# Nanobody changes against a Microcystis DUF4440 protein

Target, the DUF4440 domain-containing protein from Microcystis: MEKFLLKLSHADAPPIQNPQSKMGYSLMESSDHAKIRSVFEEVYPTNVRERDLSAYADMYTKDALWMAPGVPDRSGIAEIVEGFAEQIAQNDIDPIFTAEEIKVMGDFGYVIGISRATIRPKDGSPSRSVKFRALWLMKKEQDVWKISRQIWNNKPE

Starting nanobody, numbered sequentially along the chain: QVQLVESGGGSVQAGGSLRLSCAASGSTSSIFLTGWYRQAPGKQRELVAAIFRNGLTDYADFVKGRFTISRDNAKNTVYLQMNSLKPEDTAVYYCKALVTSKSLRGDVYAYWGQGTQVTVSS

Backbone model:
């Protein structure tokens, strides 16, 4: 199963399942709804984990607002990238994002979800887990969904 | 290991122009973005404009088209052309570079210049 999920080297769909019911789930999700889910659950956490400043910057609109807990808000891509750089300067961050609600309204949409992250300080201090509640307002620009407003807060266990 | 030296500051009457320069030396190929910041007395340091390695530019809202950031790669120098200057633009202007390390982890470092004073009188 794991090799099948990681490597689909054959053209065949799973042989015993109705292809339309499986494709209905995944191919209809190549819609705007599925694209937003992919940014929230796959693209963003990957860019954080990999410390990829360029890919991180590409996720935001030019006028985005980044509202992190406990620090001043940041506006625009340069400030947002600096905020991200500060977060990863002392830590490796391994997040898992789960979307709970996604709505699409033309070229706008939002996602509400949970983030669970393992924070591994580079100085050898003990790792810790944190949980956040997030709301992202998304905007479609040239057929690409980007983060326009991003707010999150600590969510107690 | 990047060094930044600002120049081009000075005094000017309202409505005038100045061009600031930020000359970079050292491991300049590793610069991901270069930004101009300013700090007026009693205020927090704030972003004015930034230019990314890929040429994307970003401006603070208060700029309103009056300033232009540009780069000369042959000279490793980033410029801030400031037109239509106002008394509220009076501040120390700093250049900052974010540098990506070549390490496997992609660490990021910030380097600052010493600042250059801009004074705009009524």
């Amino acid at each position: 199963m794991e090799k099948f999920l990681l490597k689909l080297s054959h053209a065949d769909a799973p042989p015993i399942q109705n292809p339309q019911s499986k494709m209905g789930y995944s191919l209809m999700e190549s819609s705007d709804h599925a694209k937003i889910r992919s940014v929230f659950e796959e693209v963003y956490p990957t860019n954080v984990r990999e410390r990829d400043l360029s890919a991180y910057a590409d996720m935001y609109t030019k006028d985005a607002l980044w509202m992190a807990p406990g620090v001043p808000d940041r506006s625009g891509i340069a400030e947002i990238v600096e905020g991200f750089a500060e977060q990863i300067a002392q830590n490796d961050i391994d997040p898992i994002f789960t979307a709970e609600e996604i709505k699409v309204m033309g070229d706008f949409g939002y996602v509400i979800g949970i983030s669970r992250a393992t924070i591994r300080p580079k100085d050898g201090s003990p790792s810790r887990s944190v949980k956040f509640r997030a709301l992202w307002l998304m905007k479609k620009e040239q057929d690409v969904w980007k983060i326009s407003r991003q707010i999150w807060n600590n969510k107690p266990e | 290991q990047v060094q930044l030296v600002e120049s081009g500051g000075g005094s000017v009457q309202a409505g005038g122009s100045l061009r600031l320069s930020c000359a970079a030396s050292g491991s300049t190929s590793s610069i991901f973005l270069t930004g101009w910041y300013r700090q007026a007395p009693g205020k927090q340091r704030e972003l004015v404009a930034a230019i990314f390695r890929n040429g994307l530019t970003d401006y603070a809202d208060f700029v309103k088209g009056r300033f232009t950031i540009s780069r000369d790669n042959a000279k490793n120098t980033v410029y801030l052309q400031m037109n239509s200057l106002k008394p509220e633009d009076t501040a120390v202007y700093y250049c900052k570079a974010l540098v990506t390390s070549k390490s496997l982890r992609g660490d990021v470092y910030a380097y600052w210049g010493q600042g250059t004073q801009v004074t705009v009188s009524s």

All structures and binding outcomes here are computed predictions, not experimental observations.

## 1. F32N, F52Y, D58Q, D107L

Binder Phe32 rests against target Leu53, Ser54 and Val81, and Phe52 against target Ile77 and Ala78. Binder Asp58 hydrogen-bonds to the backbone of that last pair, while Asp107 forms salt bridges with target Arg51 and Lys122. The changes leave a much weaker predicted binder. No reliable pose emerges, plausibly because both packing and charge pairing are removed.

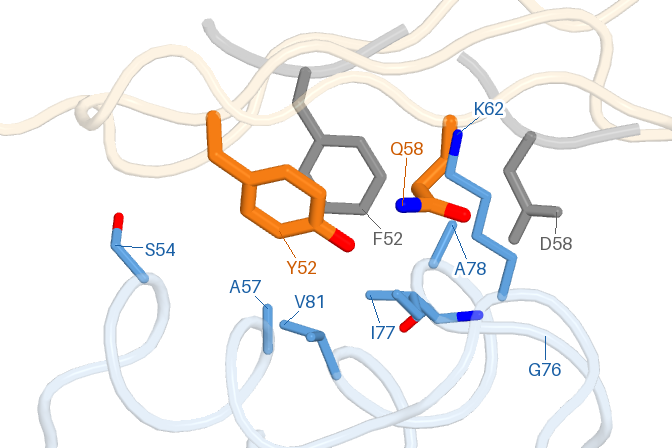
F52Y and D58Q, with old side chains gray, new ones orange, and target residues including Ile77 and Ala78 blue. Only one of the repeated predictions is pictured each time, with dashes for its possible hydrogen bonds; the text follows the consensus of the predictions, so the two can differ.

## 2. D58S, R105P, D107N

This mutant replaces the same aspartates and Arg105, which pairs with target Asp92. The modelled complex appears far less stable than the baseline and has no dependable geometry. Neutral replacements cannot form salt bridges, and serine may not reach the target backbone, but these effects are inseparable.

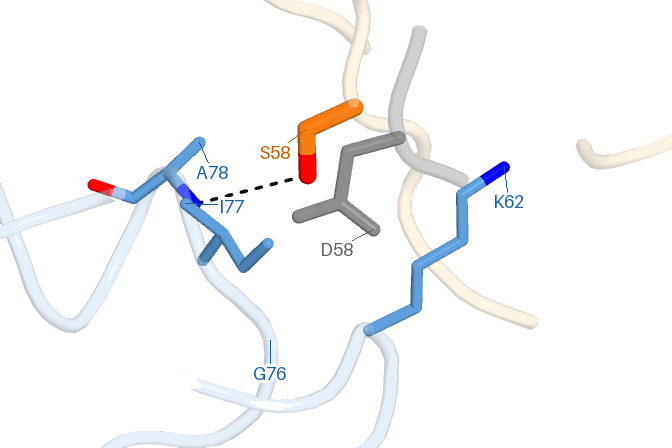
D58S beside target Gly76, Ile77 and Ala78.

## 3. K96Q

Binder Lys96 lies against target Glu82, forming a salt bridge. With glutamine there, predicted binding is far worse than the baseline. The binder's placement becomes uncertain, suggesting that a neutral polar group cannot replace the positive charge.

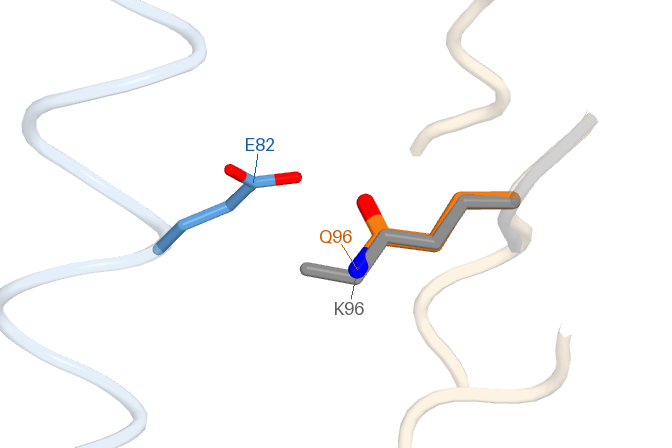
K96Q, overlaid on the baseline pose, near target Glu82.

## 4. L98H, T100M, G106I

The original contacts are faint: Leu98 with target Val81 and Glu82, Thr100 with target Leu53, and Gly106 with target Arg51. The computed effect is strongly unfavorable. No convincing pose remains. Such light contacts do not explain the loss, although added bulk or reduced loop flexibility might.

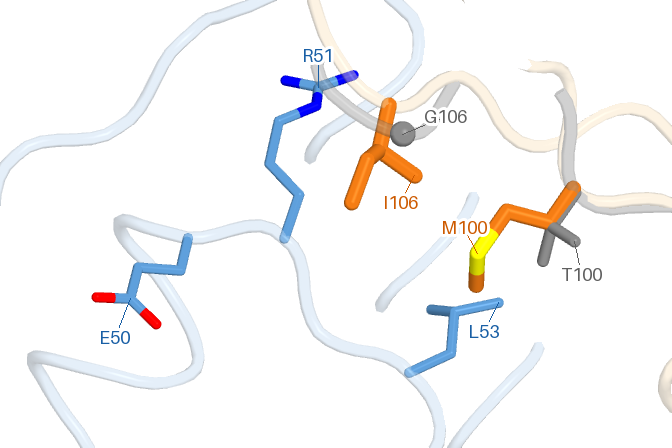
G106I and T100M, overlaid on the baseline pose, near target Glu50, Arg51 and Leu53.

## 5. L56P

Leu56, in the binder's CDR2 loop, grazes target Ile77. Proline leaves a weaker predicted binder. It makes no lasting target contact, and its rigid ring may strain the loop carrying Asp58.

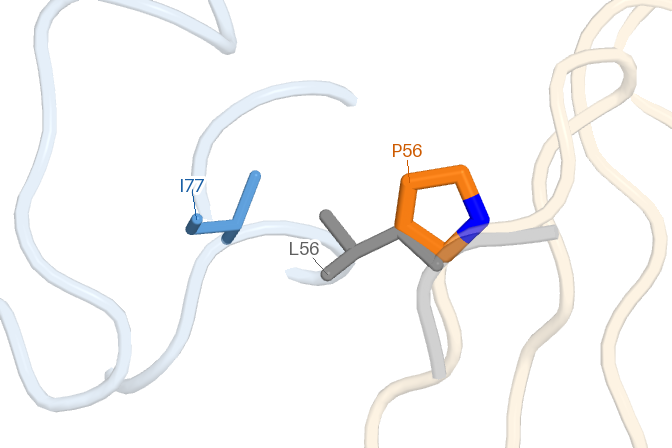
L56P beside target Ile77.

## 6. F32L, F52V, G106R

This mutant shrinks the phenylalanines covering target Leu53, Ile77 and Val81 and replaces the glycine near target Arg51. The modelled complex appears much less stable than the baseline. The binder docks differently: Leu32 meets target Ala78 and Val81, while Val52 and Arg106 only brush the surface. The aromatic rings may help set the orientation, or target Arg51 may repel the new arginine.

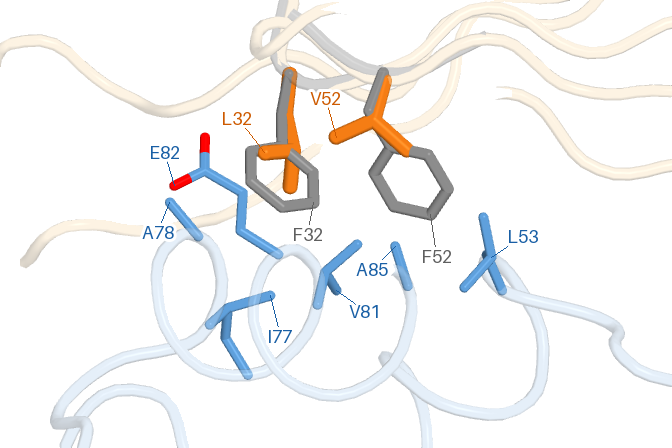
F32L and F52V, with the old binder overlaid on the new pose, near target Leu53, Ala78 and Val81.

## 7. L33M

Leu33, in CDR1, has no persistent target contact. With methionine, predicted binding is better, and this mutant becomes the baseline. Met33 reaches target Ala78 and Glu82, probably helped by its longer, flexible side chain. The gain comes although binder Arg105 loses its salt bridge to target Asp92.

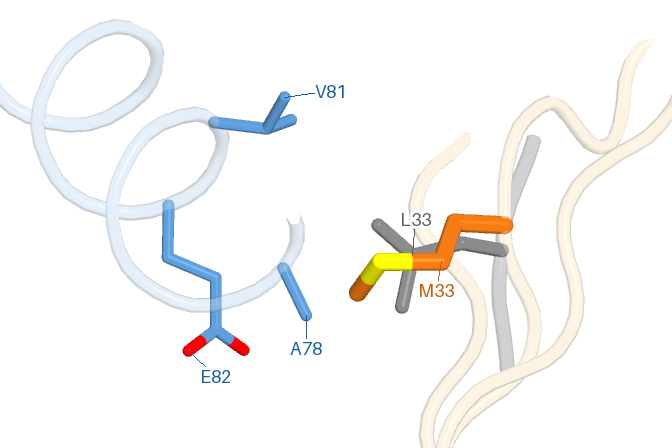
L33M beside target Ala78, Val81 and Glu82.

## 8. F52Y, L56I, K96F, G106Q

Binder Phe52 covers target Ile77 and Ala78, Lys96 pairs with target Glu82, and Leu56 and Gly106 make glancing contacts. The predicted effect is highly unfavorable. No trustworthy pose results. Losing the lysine could suffice, as K96Q suggests, so the other changes cannot be judged.

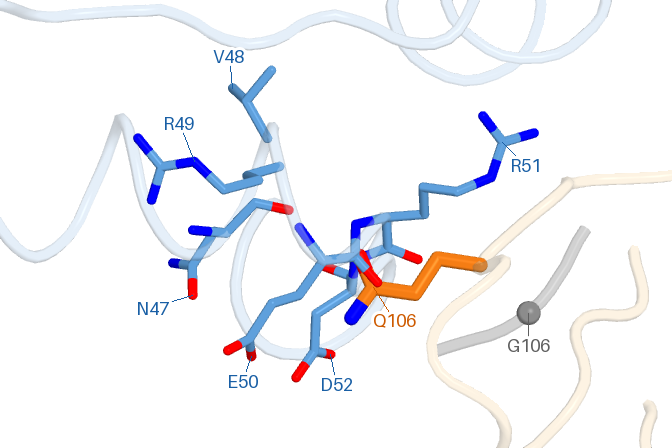
G106Q, overlaid on the baseline pose, near target Arg49, Glu50 and Arg51.

## 9. L56Y, T100Q, D107E

Binder Leu56 skims target Lys62 and Ile77, Thr100 lacks a consistent partner, and Asp107 pairs with target Arg51 and Lys122. The changes leave a stronger predicted binder and are carried forward.

Tyr56 now lies against target Lys62 and Ile77. Gln100 hydrogen-bonds to the backbone of target Arg51 and contacts target Leu53, while Glu107 keeps only the Lys122 bridge. Binder Leu98 gains target Ala85, Arg105 gains a backbone hydrogen bond with target Arg51, and Val108 trades target Leu53 for Ile88. Longer side chains may close gaps, though none can be credited alone.

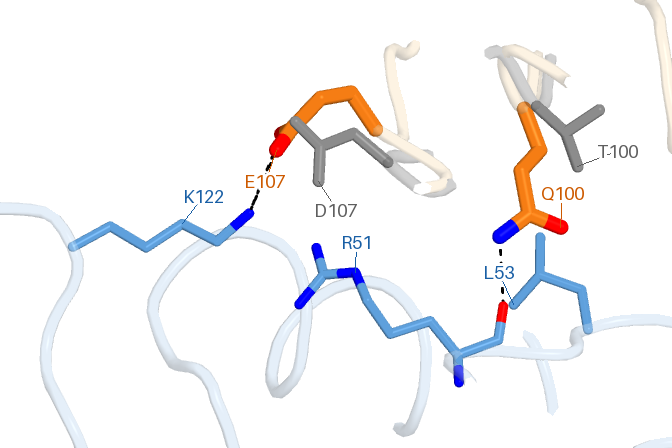
D107E and T100Q beside target Arg51, Leu53 and Lys122.

## 10. V108Y

Val108, in CDR3, sits against target Ile88. Carrying tyrosine, the modelled complex appears less stable than the baseline. Tyr108 keeps that contact, adds target Arg51 and Leu53, and hydrogen-bonds to the Arg51 backbone. These contacts do not explain the decline; the ring may be too bulky.

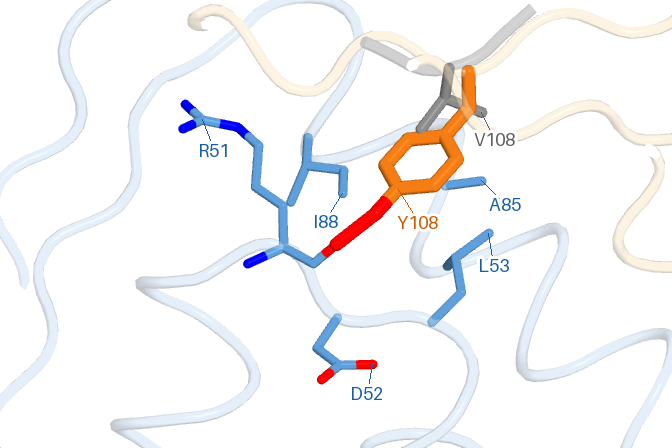
V108Y beside target Arg51, Leu53 and Ile88.

## 11. Y56R, D58E, R105Y, V108I

Binder Tyr56 and Asp58 engage the region around target Ile77, Arg105 makes a backbone hydrogen bond with target Arg51, and Val108 touches target Ile88. Predicted binding is about equal to the baseline, which is retained. Glu58 and Tyr105 preserve the hydrogen bonds, Arg56 keeps target Ile77 but loses Lys62, and Ile108 adds target Leu53. Conserving the carboxylate and backbone interactions probably explains the tolerance.

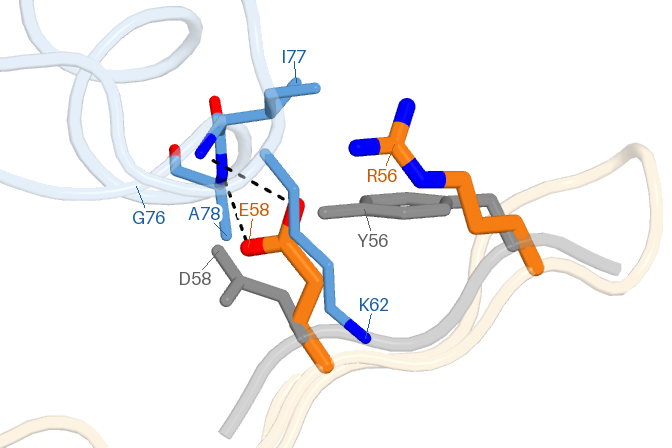
D58E and Y56R beside target Lys62, Ile77 and Ala78.

## 12. L98I, S101T, K102A, S103G

In CDR3, Leu98 contacts target Ala85, whereas binder residues 101–103 have no regular partners. The computed effect is favorable, and all these changes join the baseline. Ile98 meets target Glu82 and Ala85, binder Leu47 gains target Glu79, and Arg105 settles against target Glu50 and Arg51. Residues 101–103 remain unengaged, so better packing, altered loop shape or both may be responsible.

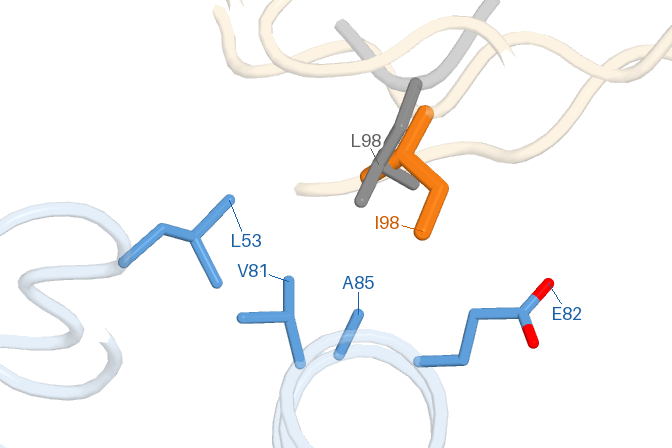
L98I beside target Val81, Glu82 and Ala85.

## 13. F32V, Y56D, V108P

Binder Phe32 covers target Leu53, Ser54 and Val81; Tyr56 meets target Lys62 and Ile77; Val108 now touches target Ala85, Ile88 and Ala89. The changes leave a weaker predicted binder. Pro108 keeps valine's partners, but Val32 reaches only target Leu53, and Asp56 lies near the binder's own Asp58. Reduced packing and like-charge repulsion are plausible causes.

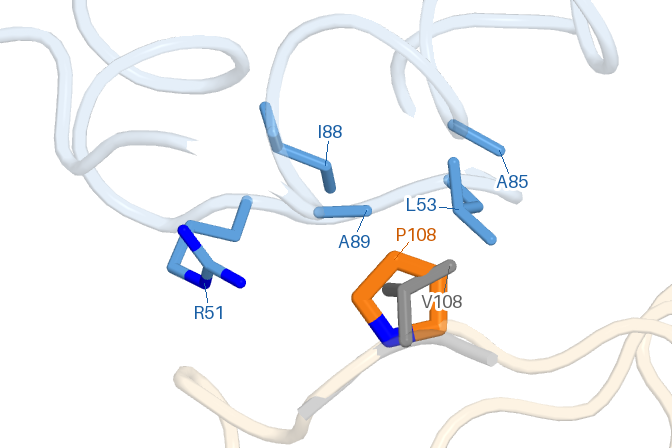
V108P beside target Ala85, Ile88 and Ala89.

## 14. F32Y, Y56L, D58I, I98T

Binder Phe32 contacts the patch around target Leu53, Tyr56 and Asp58 engage target Ile77, and Ile98 touches target Glu82 and Ala85. The modelled complex appears far less stable than the baseline, with no well-defined pose. Isoleucine cannot reproduce aspartate's side-chain hydrogen bonds, and new hydroxyls at 32 and 98 may be costly to bury.

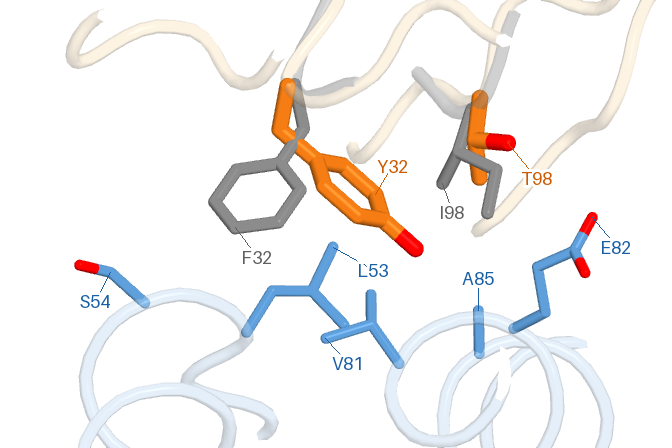
F32Y and I98T, overlaid on the baseline pose, near target Leu53, Val81 and Ala85.

## 15. K96T

Binder Lys96 still pairs with target Glu82. With threonine, predicted binding is far worse than the baseline. Thr96 makes no sustained contact, Ile98 loses target Glu82, and Val108 loses target Ala89. As with K96Q, the missing charge is the likely cause.

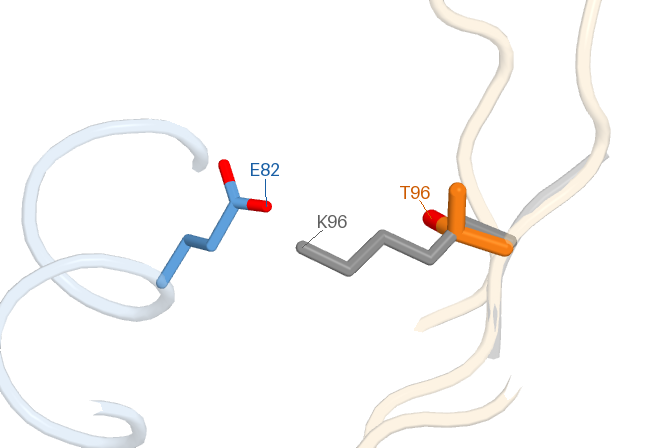
K96T near target Glu82.

## The best design and what the target favors

Mutant 12 is best overall, carrying L33M, L56Y, L98I, T100Q, S101T, K102A, S103G and D107E. It has a confidently modelled interface and is predicted to bind far better than the starting nanobody.

Final sequence: QVQLVESGGGSVQAGGSLRLSCAASGSTSSIFMTGWYRQAPGKQRELVAAIFRNGYTDYADFVKGRFTISRDNAKNTVYLQMNSLKPEDTAVYYCKAIVQTAGLRGEVYAYWGQGTQVTVSS

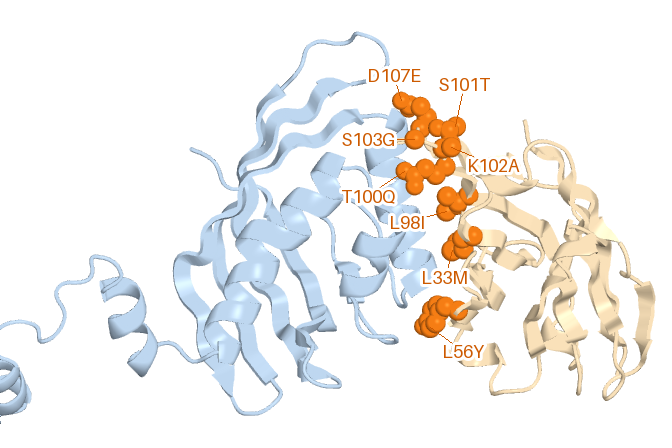
The final complex, with the target pale blue, the binder pale orange and side chains differing from the start as orange spheres.

The predictions most clearly favor a positive Lys96 opposite target Glu82, which also hydrogen-bonds to binder Tyr37. Methionine at 33 is the only individually demonstrated predicted gain. Combined changes suggest keeping Phe32 and Phe52 over target Leu53, Ile77, Ala78 and Val81, and an acidic residue at 58 facing the backbone of target Ile77 and Ala78.

Around this core, the predictions favor binder Tyr56 and Ile98 for packing, Gln100 for hydrogen bonding, an acid at 107 facing target Arg51 and Lys122, and a modest aliphatic side chain at 108. They disfavor neutralizing Lys96, proline at 56 and tyrosine at 108, and, less certainly, shrinking the phenylalanines or placing another acid at 56 beside Asp58.